# Mutating a nanobody against a Campylobacter concisus periplasmic protein

The target was a periplasmic protein from Campylobacter concisus, possibly a single domain of it. The site consisted mainly of strands and loops, with a little helix, and mixed hydrophobic with polar and charged side chains.

Target sequence: MNKIRFLVMLLFIVCSTYAKDINLTGFYKNEPCNISIEITKNTNKAKYFYKIVDNNQTKSQGYISSIKSNGEGEFYIKFKKIDGMYENGSIVIQNYGNSMNEYNHFEDCDSKYLKFDK

Starting nanobody (121 residues): QVQLVETGGGSVQAGDSLTLSCAASERTFGAVEIGWYRQVPGKEREPVAALIIPNGKTNYADSVEGRFTISRDNAKNTMYLRMSSLKPEDTAVYYCAAIMLIGYNLPKYYWGQGTQVTVSS

Structure prediction before any mutation:
Amino acid sequence: MNKIRFLVMLLFIVCSTYAKDINLTGFYKNEPCNISIEITKNTNKAKYFYKIVDNNQTKSQGYISSIKSNGEGEFYIKFKKIDGMYENGSIVIQNYGNSMNEYNHFEDCDSKYLKFDK
Amino acid sequence: QVQLVETGGGSVQAGDSLTLSCAASERTFGAVEIGWYRQVPGKEREPVAALIIPNGKTNYADSVEGRFTISRDNAKNTMYLRMSSLKPEDTAVYYCAAIMLIGYNLPKYYWGQGTQVTVSS
């Protein structure tokens, strides 16, 4: 009884030490629309800072307010009012909506979906 | 190359429910949208439901909103269309689709072969 409980606790401890951390830092570029996302990590505050540049002008910057994983390698990121998804080293943003939810994030870019690669 | 296969079509009565499944041959990494379309002979294929992957939101055609629900299960590489309160007007061939980007901004559509749904009065 006591030895079995002790073994189970050790297995949980070992399993938790292999949890994978995500690292969003980097420079992500959408070449066709000349848009970039730079993500840096503030080591003193353990938070990500982002800067989105649209045609050489800062569009948005600040701390990333939300990072949510679905456990399947997709990470949903909020850049203030702009939603993005990180997967496989890239970020994807829906640039504009439709008749049911109209918006336009990057007005000079004609594409509905934008992929940003390192 | 991603291949999509629909199942779950058939003949039902008005008011019934039916769930369509779409199995993908491999993970749809880099997909930006998954969805269901339908086509009545002699008419253009029309959108029914979409899941917008970068923000996780769903969109529905007005004619099916409140009756149909799109979902996916990434572990099974499968997406679903749950259809309730079916009407004769829902009779069509239903296609699943996945939209992926080529490079940065160019969409590529992958389509299934379609499954017939027939709703009798």

All structures and changes in binding came from computation, not experiment. Numbering ran sequentially along each chain, without an antibody scheme. Each round mutated the incumbent, the best nanobody so far, and was compared with it.

Initially, nanobody CDR1 contacted target Y113, CDR2 met target Y76, M85, V92, Q94, M100 and Y113, and CDR3 reached target N30 to P32, S111, Y113, K115 and D117.

## 1. V32->H

V32->H made predicted affinity much lower. The CDR1 valine had rested against target Y113, and with histidine the complex could not be modelled reliably. A larger, more polar ring probably fitted poorly beside the tyrosine. The starting design remained the incumbent.

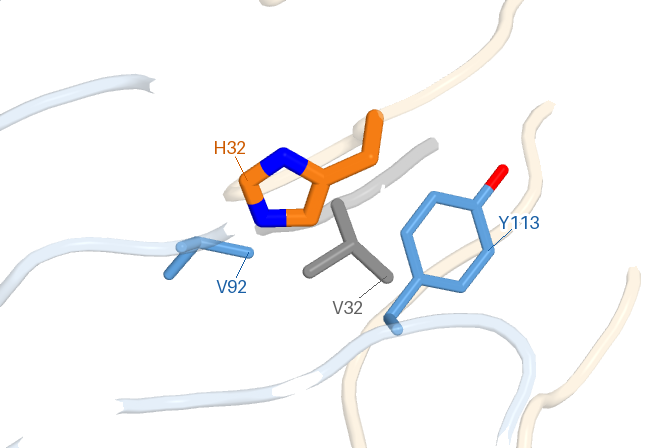
V32->H near target V92 and Y113, with the old side chain gray, the new one orange and target residues blue. Here and below, any dashes link polar atoms that lie close in one sampled model; the text goes by what most predictions agree on, which may be fewer bonds.

## 2. E33->D + I53->V + N55->A

E33->D + I53->V + N55->A was strongly disfavored by the calculation and gave no dependable binding mode. Nanobody E33 in CDR1 had hydrogen-bonded to target Y113. In CDR2, I53 had touched target M85 and bonded through its backbone to Y76, while nanobody N55 had bonded to target Q94. Every side chain became shorter, perhaps leaving partners out of reach, but their effects could not be separated.

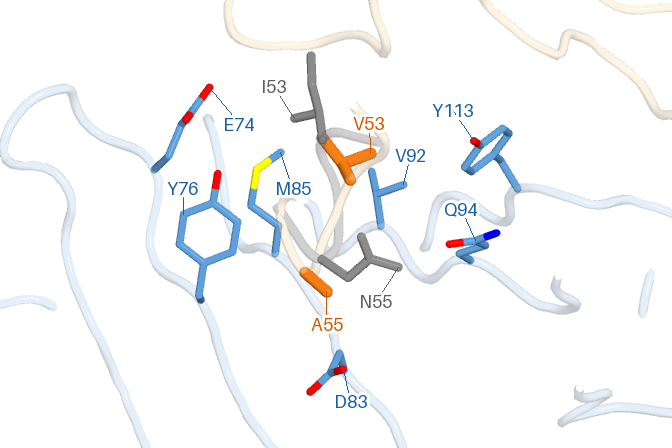
I53->V and N55->A, overlaid on the earlier pose, near target Y76, M85 and Q94.

## 3. P54->I + Y104->L

With P54->I + Y104->L, predicted affinity was much higher. In CDR2, proline had contacted target V92 and Y113, whereas isoleucine lay against M85 and V92, a hydrophobic pair suited to an aliphatic side chain. In CDR3, tyrosine had spread over target N30, E31, P32 and D117. Leucine sat against P32 and K115, kept the backbone-to-backbone hydrogen bond with K115 and added a backbone hydrogen bond to N30.

Nanobody N55 switched its hydrogen bond from target Q94 to D83. Nanobody R72 lost its salt bridge with target E74, and nanobody K57 approached the similarly charged target K78. Neither mutation could be credited alone, and both entered the incumbent.

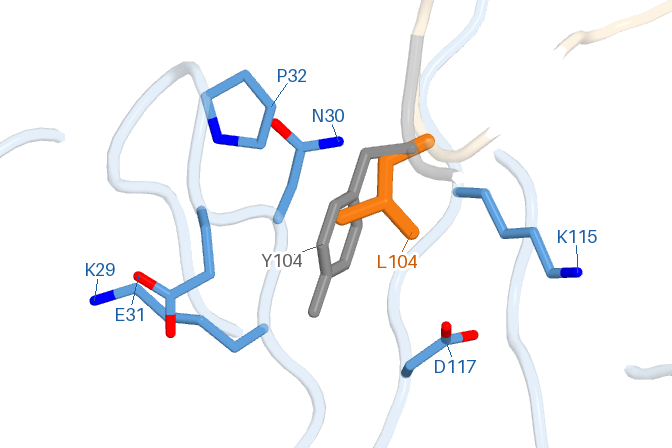
Y104->L beside target N30, P32 and K115.

## 4. T28->P + A31->L + M100->L

The calculation favored T28->P + A31->L + M100->L, and all three were carried forward. Nanobody positions 28 and 31 in CDR1 and 100 in CDR3 made no persistent target contact before or after. Nearby, nanobody R27 gained a salt bridge with target E72. An altered CDR1 shape might have positioned the arginine, but any such effect was indirect.

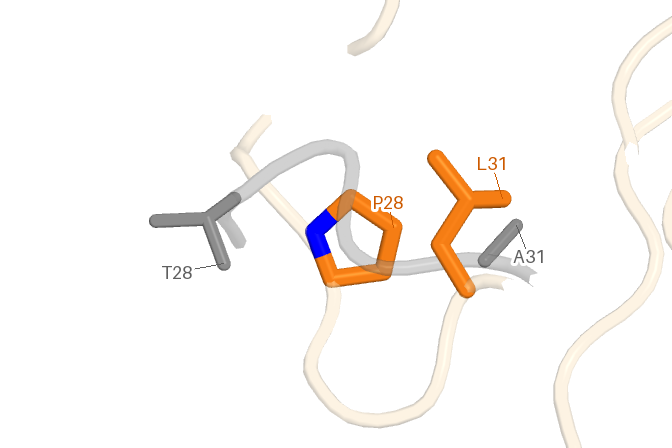
A31->L and T28->P, with no target residue near enough to draw.

## 5. R27->L + V32->A + I54->P

R27->L + V32->A + I54->P was expected to hurt badly, and no reliable complex emerged. It removed the charge that had paired with target E72, trimmed the side chain against target Y113, and replaced the isoleucine covering target G84, M85, V92 and Y113. Any of these could have contributed.

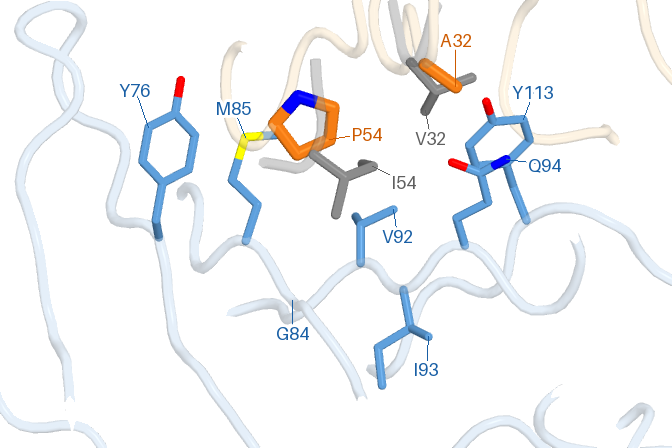
I54->P and V32->A, placed on the earlier pose, near target M85, V92 and Y113.

## 6. E33->D + I53->W + G56->N

Predicted affinity was far lower for E33->D + I53->W + G56->N, whose placement was uncertain. Nanobody E33 had formed a salt bridge with target K112 and a hydrogen bond to Y113, which the shorter aspartate might not reach. In CDR2, added bulk could have crowded target M85, beside nanobody I53, or target Y76, which nanobody G56 had only grazed.

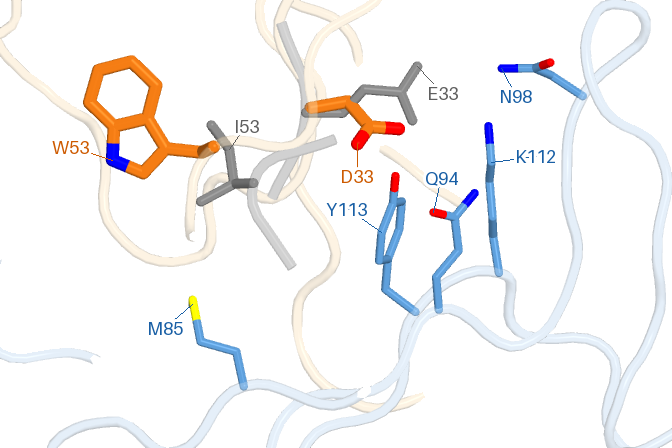
E33->D and I53->W, superimposed on the earlier pose, near target M85, K112 and Y113.

## 7. L101->V + L104->K

The calculation strongly disfavored L101->V + L104->K. In CDR3, valine kept leucine's contacts with target Y113 and K115. Lysine at 104, however, only brushed target E31 and P32 and lost the backbone hydrogen bonds to N30 and K115. Nanobody N105 also let go of target P32 and S111, although nanobody P107 reached target Y113. The pattern suggested that lysine, perhaps repelled by target K115, had unseated the loop, but it was not tested alone.

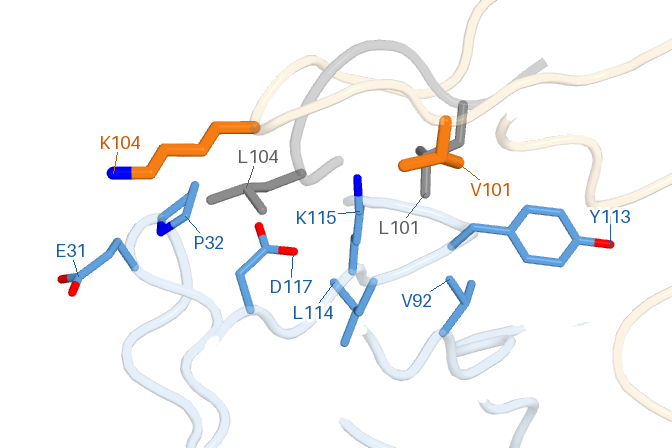
L104->K and L101->V near target P32, Y113 and K115.

## 8. E33->I + I54->K

E33->I + I54->K gave much lower predicted affinity and no trustworthy model of the complex. Isoleucine could not reproduce the glutamate's polar bonds to target K112 and Y113. Lysine brought a charge to the hydrophobic surface around target M85 and V92, where burying it would probably be costly.

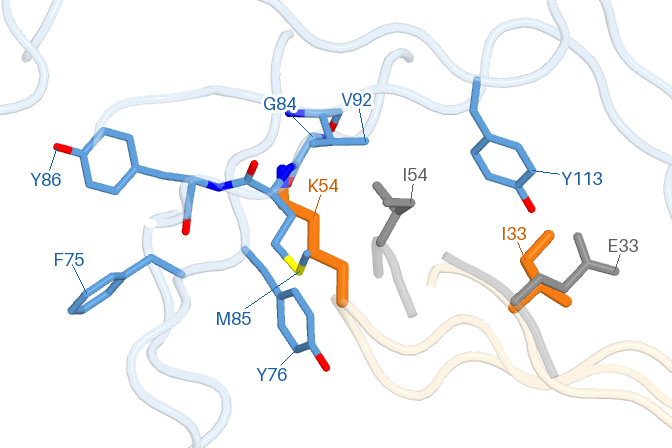
I54->K and E33->I, set on the earlier pose, near target M85, V92 and Y113.

## 9. I54->L

I54->L was expected to hurt substantially. Leucine retained target M85, V92 and Y113, and exchanged G84 for I93 and Q94. These contacts did not explain so large a penalty. Because the residues are isomers, the position appeared sensitive to shape, possibly to isoleucine's branch next to the backbone.

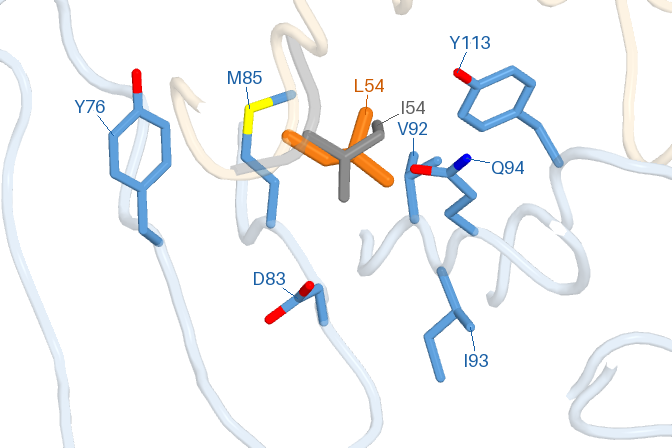
I54->L among target M85, V92, I93, Q94 and Y113.

## 10. I53->L + N55->D + G103->R

Predicted affinity was lower with I53->L + N55->D + G103->R. Leucine only skimmed target Y76 and M85, where isoleucine had sat firmly against M85. Aspartate replaced a hydrogen bond to target D83 with a likely repulsion between acids. In CDR3, glycine had grazed target K115, and arginine found no lasting partner.

Nanobody R27 and E33 lost their salt bridges, and L104 its bond to target N30. New contacts from nanobody L101 to target V92 and nanobody P107 to target Y113 apparently did not compensate.

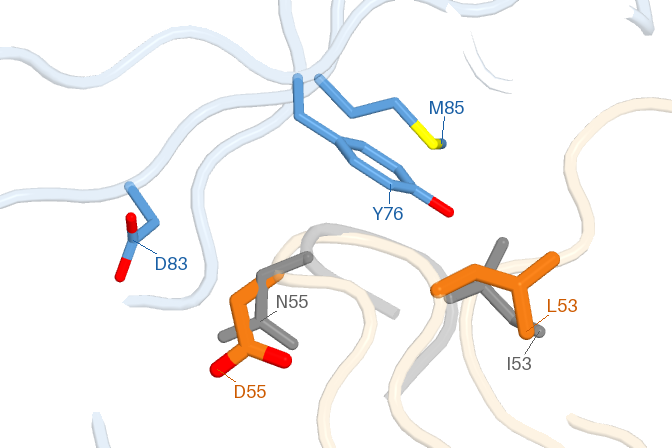
N55->D and I53->L near target Y76, D83 and M85.

## 11. G56->F + L101->D

G56->F + L101->D was heavily disfavored by the calculation, which could not place the nanobody with confidence. Phenylalanine added a ring where glycine had lain close to target Y76. Aspartate removed the hydrophobic side chain that had rested on target Y113 and K115. Either crowding or lost packing was plausible.

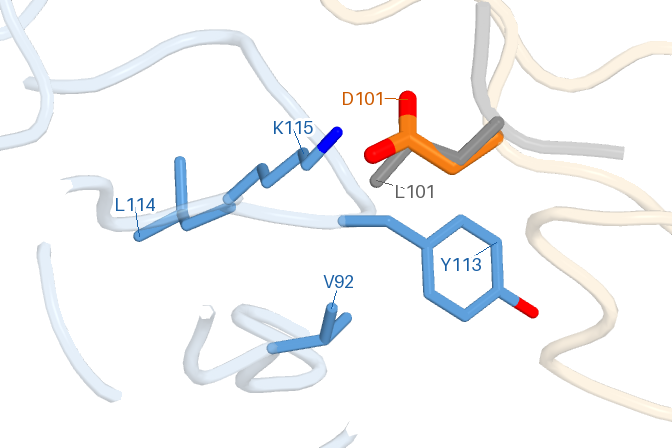
L101->D near target V92, Y113 and K115.

## 12. E33->I

E33->I alone made predicted affinity far lower and left the binding mode unresolved. The glutamate's salt bridge with target K112 and hydrogen bond to Y113 therefore appeared important, since a hydrocarbon side chain could supply neither. This mutation could also have accounted for round 8 without the lysine.

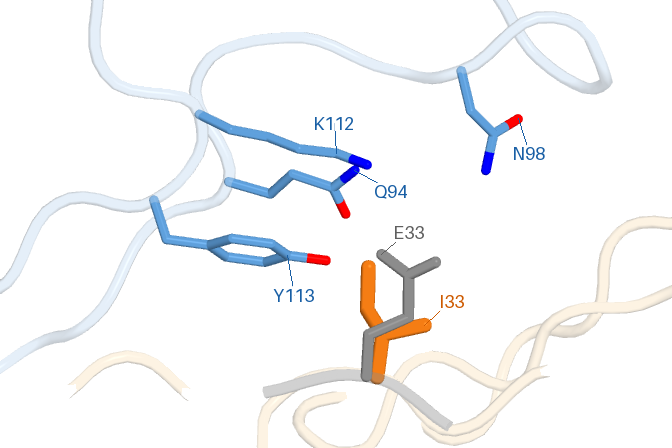
E33->I, overlaid on the earlier pose, near target K112 and Y113.

## 13. I53->T + G103->R

I53->T + G103->R was expected to hurt greatly. The smaller, polar threonine traded firm contact with target M85 for glancing contact with it and Y76, and arginine again had no stable partner. Nanobody R27 still touched target E72, while nanobody F29 and P107 reached target E87 and Y113, respectively. The R27 and E33 salt bridges and the L104 bond to target N30 disappeared, as in round 10. The shared G103->R was a possible cause, but both variants also changed position 53.

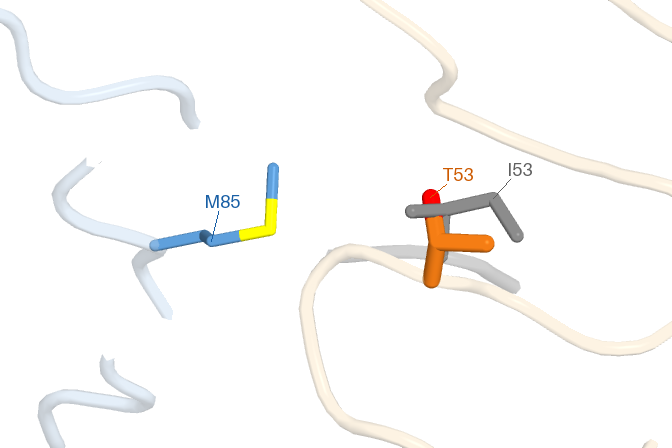
I53->T beside target M85.

## 14. I54->P + L104->Y

Predicted affinity was much lower after I54->P + L104->Y, which reversed round 3. Proline kept target V92 and Y113 but lost G84 and M85. Tyrosine regained its broad footprint and kept the backbone bond with target K115, but lost the one to N30. Nanobody N55 returned from target D83 to Q94. Salt bridges from nanobody R27 to target E87 and nanobody R72 to target E74 did not rescue the variant, so the isoleucine and leucine were supported again as a pair.

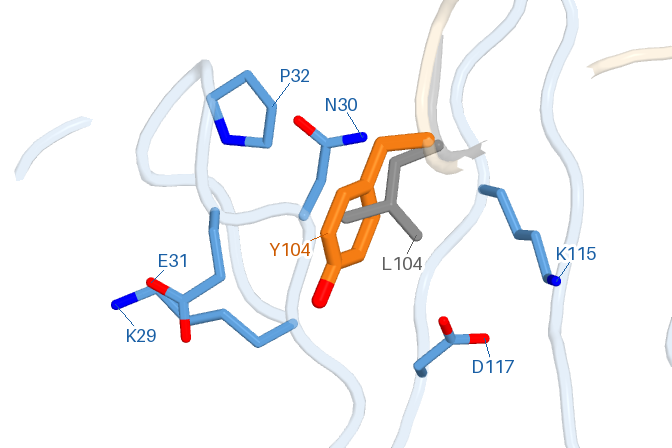
L104->Y near target N30, E31, P32, K115 and D117.

## 15. I52->L + N105->V

The calculation strongly disfavored I52->L + N105->V and produced no credible complex. Nanobody I52 in CDR2 had made only marginal contact with target Q94 and Y113. N105 in CDR3 had lain against target P32 and S111 and hydrogen-bonded to S111. Valine's lack of a polar group offered one explanation, though a change in CDR2 shape could not be excluded.

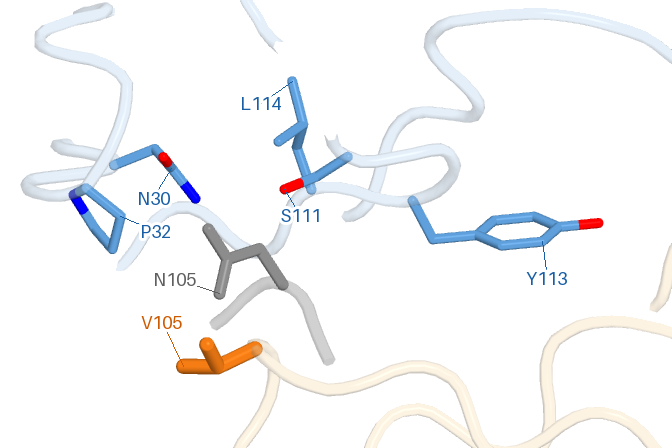
N105->V, placed on the earlier pose, near target P32 and S111.

## 16. N55->I

For N55->I, predicted affinity was far lower. Isoleucine still touched target D83 but could not donate asparagine's hydrogen bond. Nanobody I53 also lost target M85, I54 lost target G84, and L104 lost its bond to target N30. Consistent with round 10, the target acid seemed to prefer a hydrogen-bond donor, which may have steadied CDR2.

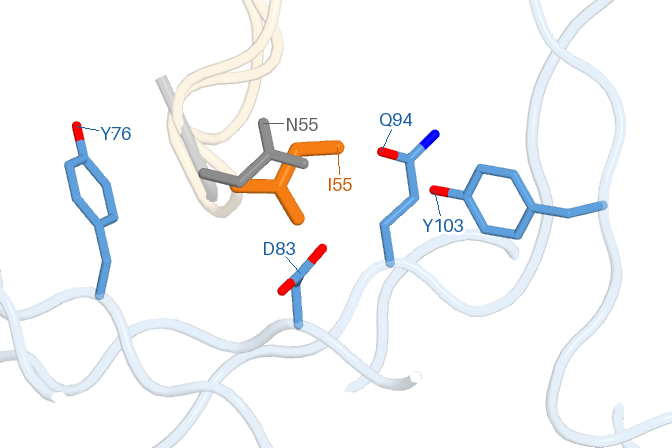
N55->I near target Y76, D83 and Q94.

## 17. P107->I

P107->I was expected to help and joined the incumbent. The CDR3 proline had made no consistent target contact, whereas isoleucine reached target Y113, probably adding hydrophobic cover to its ring. Nanobody L101 also gained target V92, and nanobody I54 shifted from target G84 to D83.

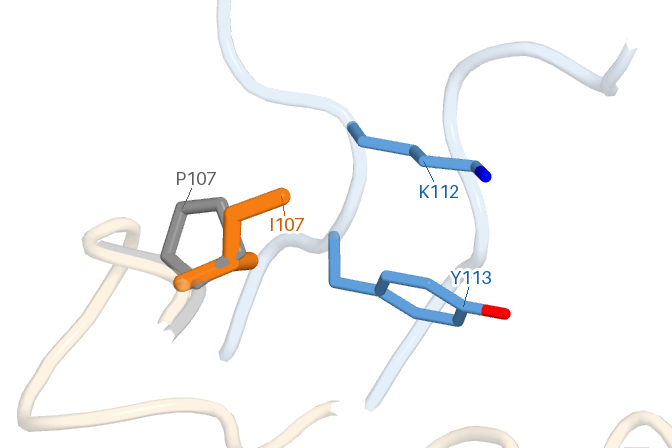
P107->I beside target K112 and Y113.

## 18. I52->P + I54->F + G56->L

I52->P + I54->F + G56->L resulted in much lower predicted affinity. Proline kept the contact with target Q94, and leucine pressed against target Y76, which glycine had scarcely reached. Phenylalanine gained target Y76 and G84 but lost V92. The contacts alone did not account for the drop, although that loss or strain in CDR2 may have contributed.

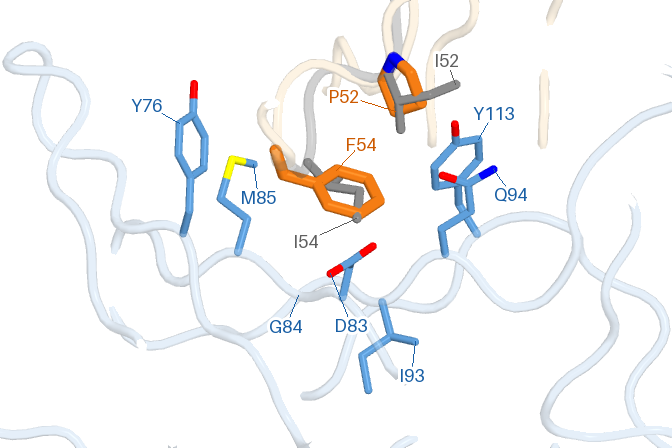
I54->F and I52->P near target Y76, M85, Q94 and Y113.

## 19. V32->Y

V32->Y was sharply disfavored by the calculation. Valine had sat against target Y113, and tyrosine gave no reliable binding mode. As with histidine in round 1, a ring was probably too bulky for this space.

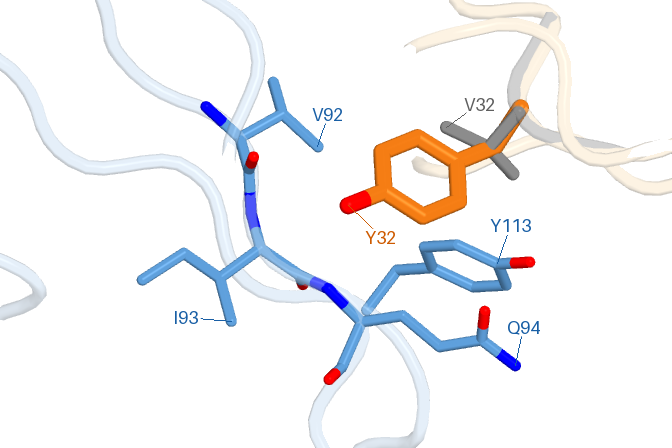
V32->Y, superimposed on the earlier pose, near target V92 and Y113.

## Final design and target preferences

The best design was the incumbent from round 17, carrying T28->P + A31->L + P54->I + M100->L + Y104->L + P107->I. Its interface was modelled with confidence, and its predicted affinity was much higher than that of the starting nanobody.

Final nanobody: QVQLVETGGGSVQAGDSLTLSCAASERPFGLVEIGWYRQVPGKEREPVAALIIINGKTNYADSVEGRFTISRDNAKNTMYLRMSSLKPEDTAVYYCAAILLIGLNLIKYYWGQGTQVTVSS

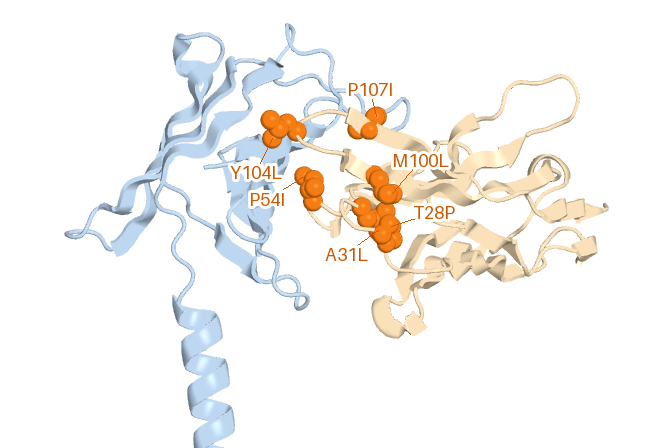
The final complex, with the target pale blue, the nanobody pale orange and side chains that differ from the start as orange spheres.

The predictions favored aliphatic side chains around target Y113, V92 and M85, supplied by nanobody V32, I54, L101 and I107. At the other end of the site, they favored L104, judged together with I54, against target P32 and K115, with its backbone bonded to N30 and K115. Among polar contacts, the best supported were nanobody E33 with target K112 and Y113, and nanobody N55 with target D83. Nanobody N105 at target S111 and nanobody R27 at target E72 and E74 were retained but never tested singly.

The calculation disfavored rings at nanobody position 32, isoleucine at 33 or 55, and even leucine at 54. Evidence from combined mutations also argued, less firmly, against replacing I53 or G56, placing an acid opposite target D83, or introducing charges at nanobody positions 54, 101, 103 and 104.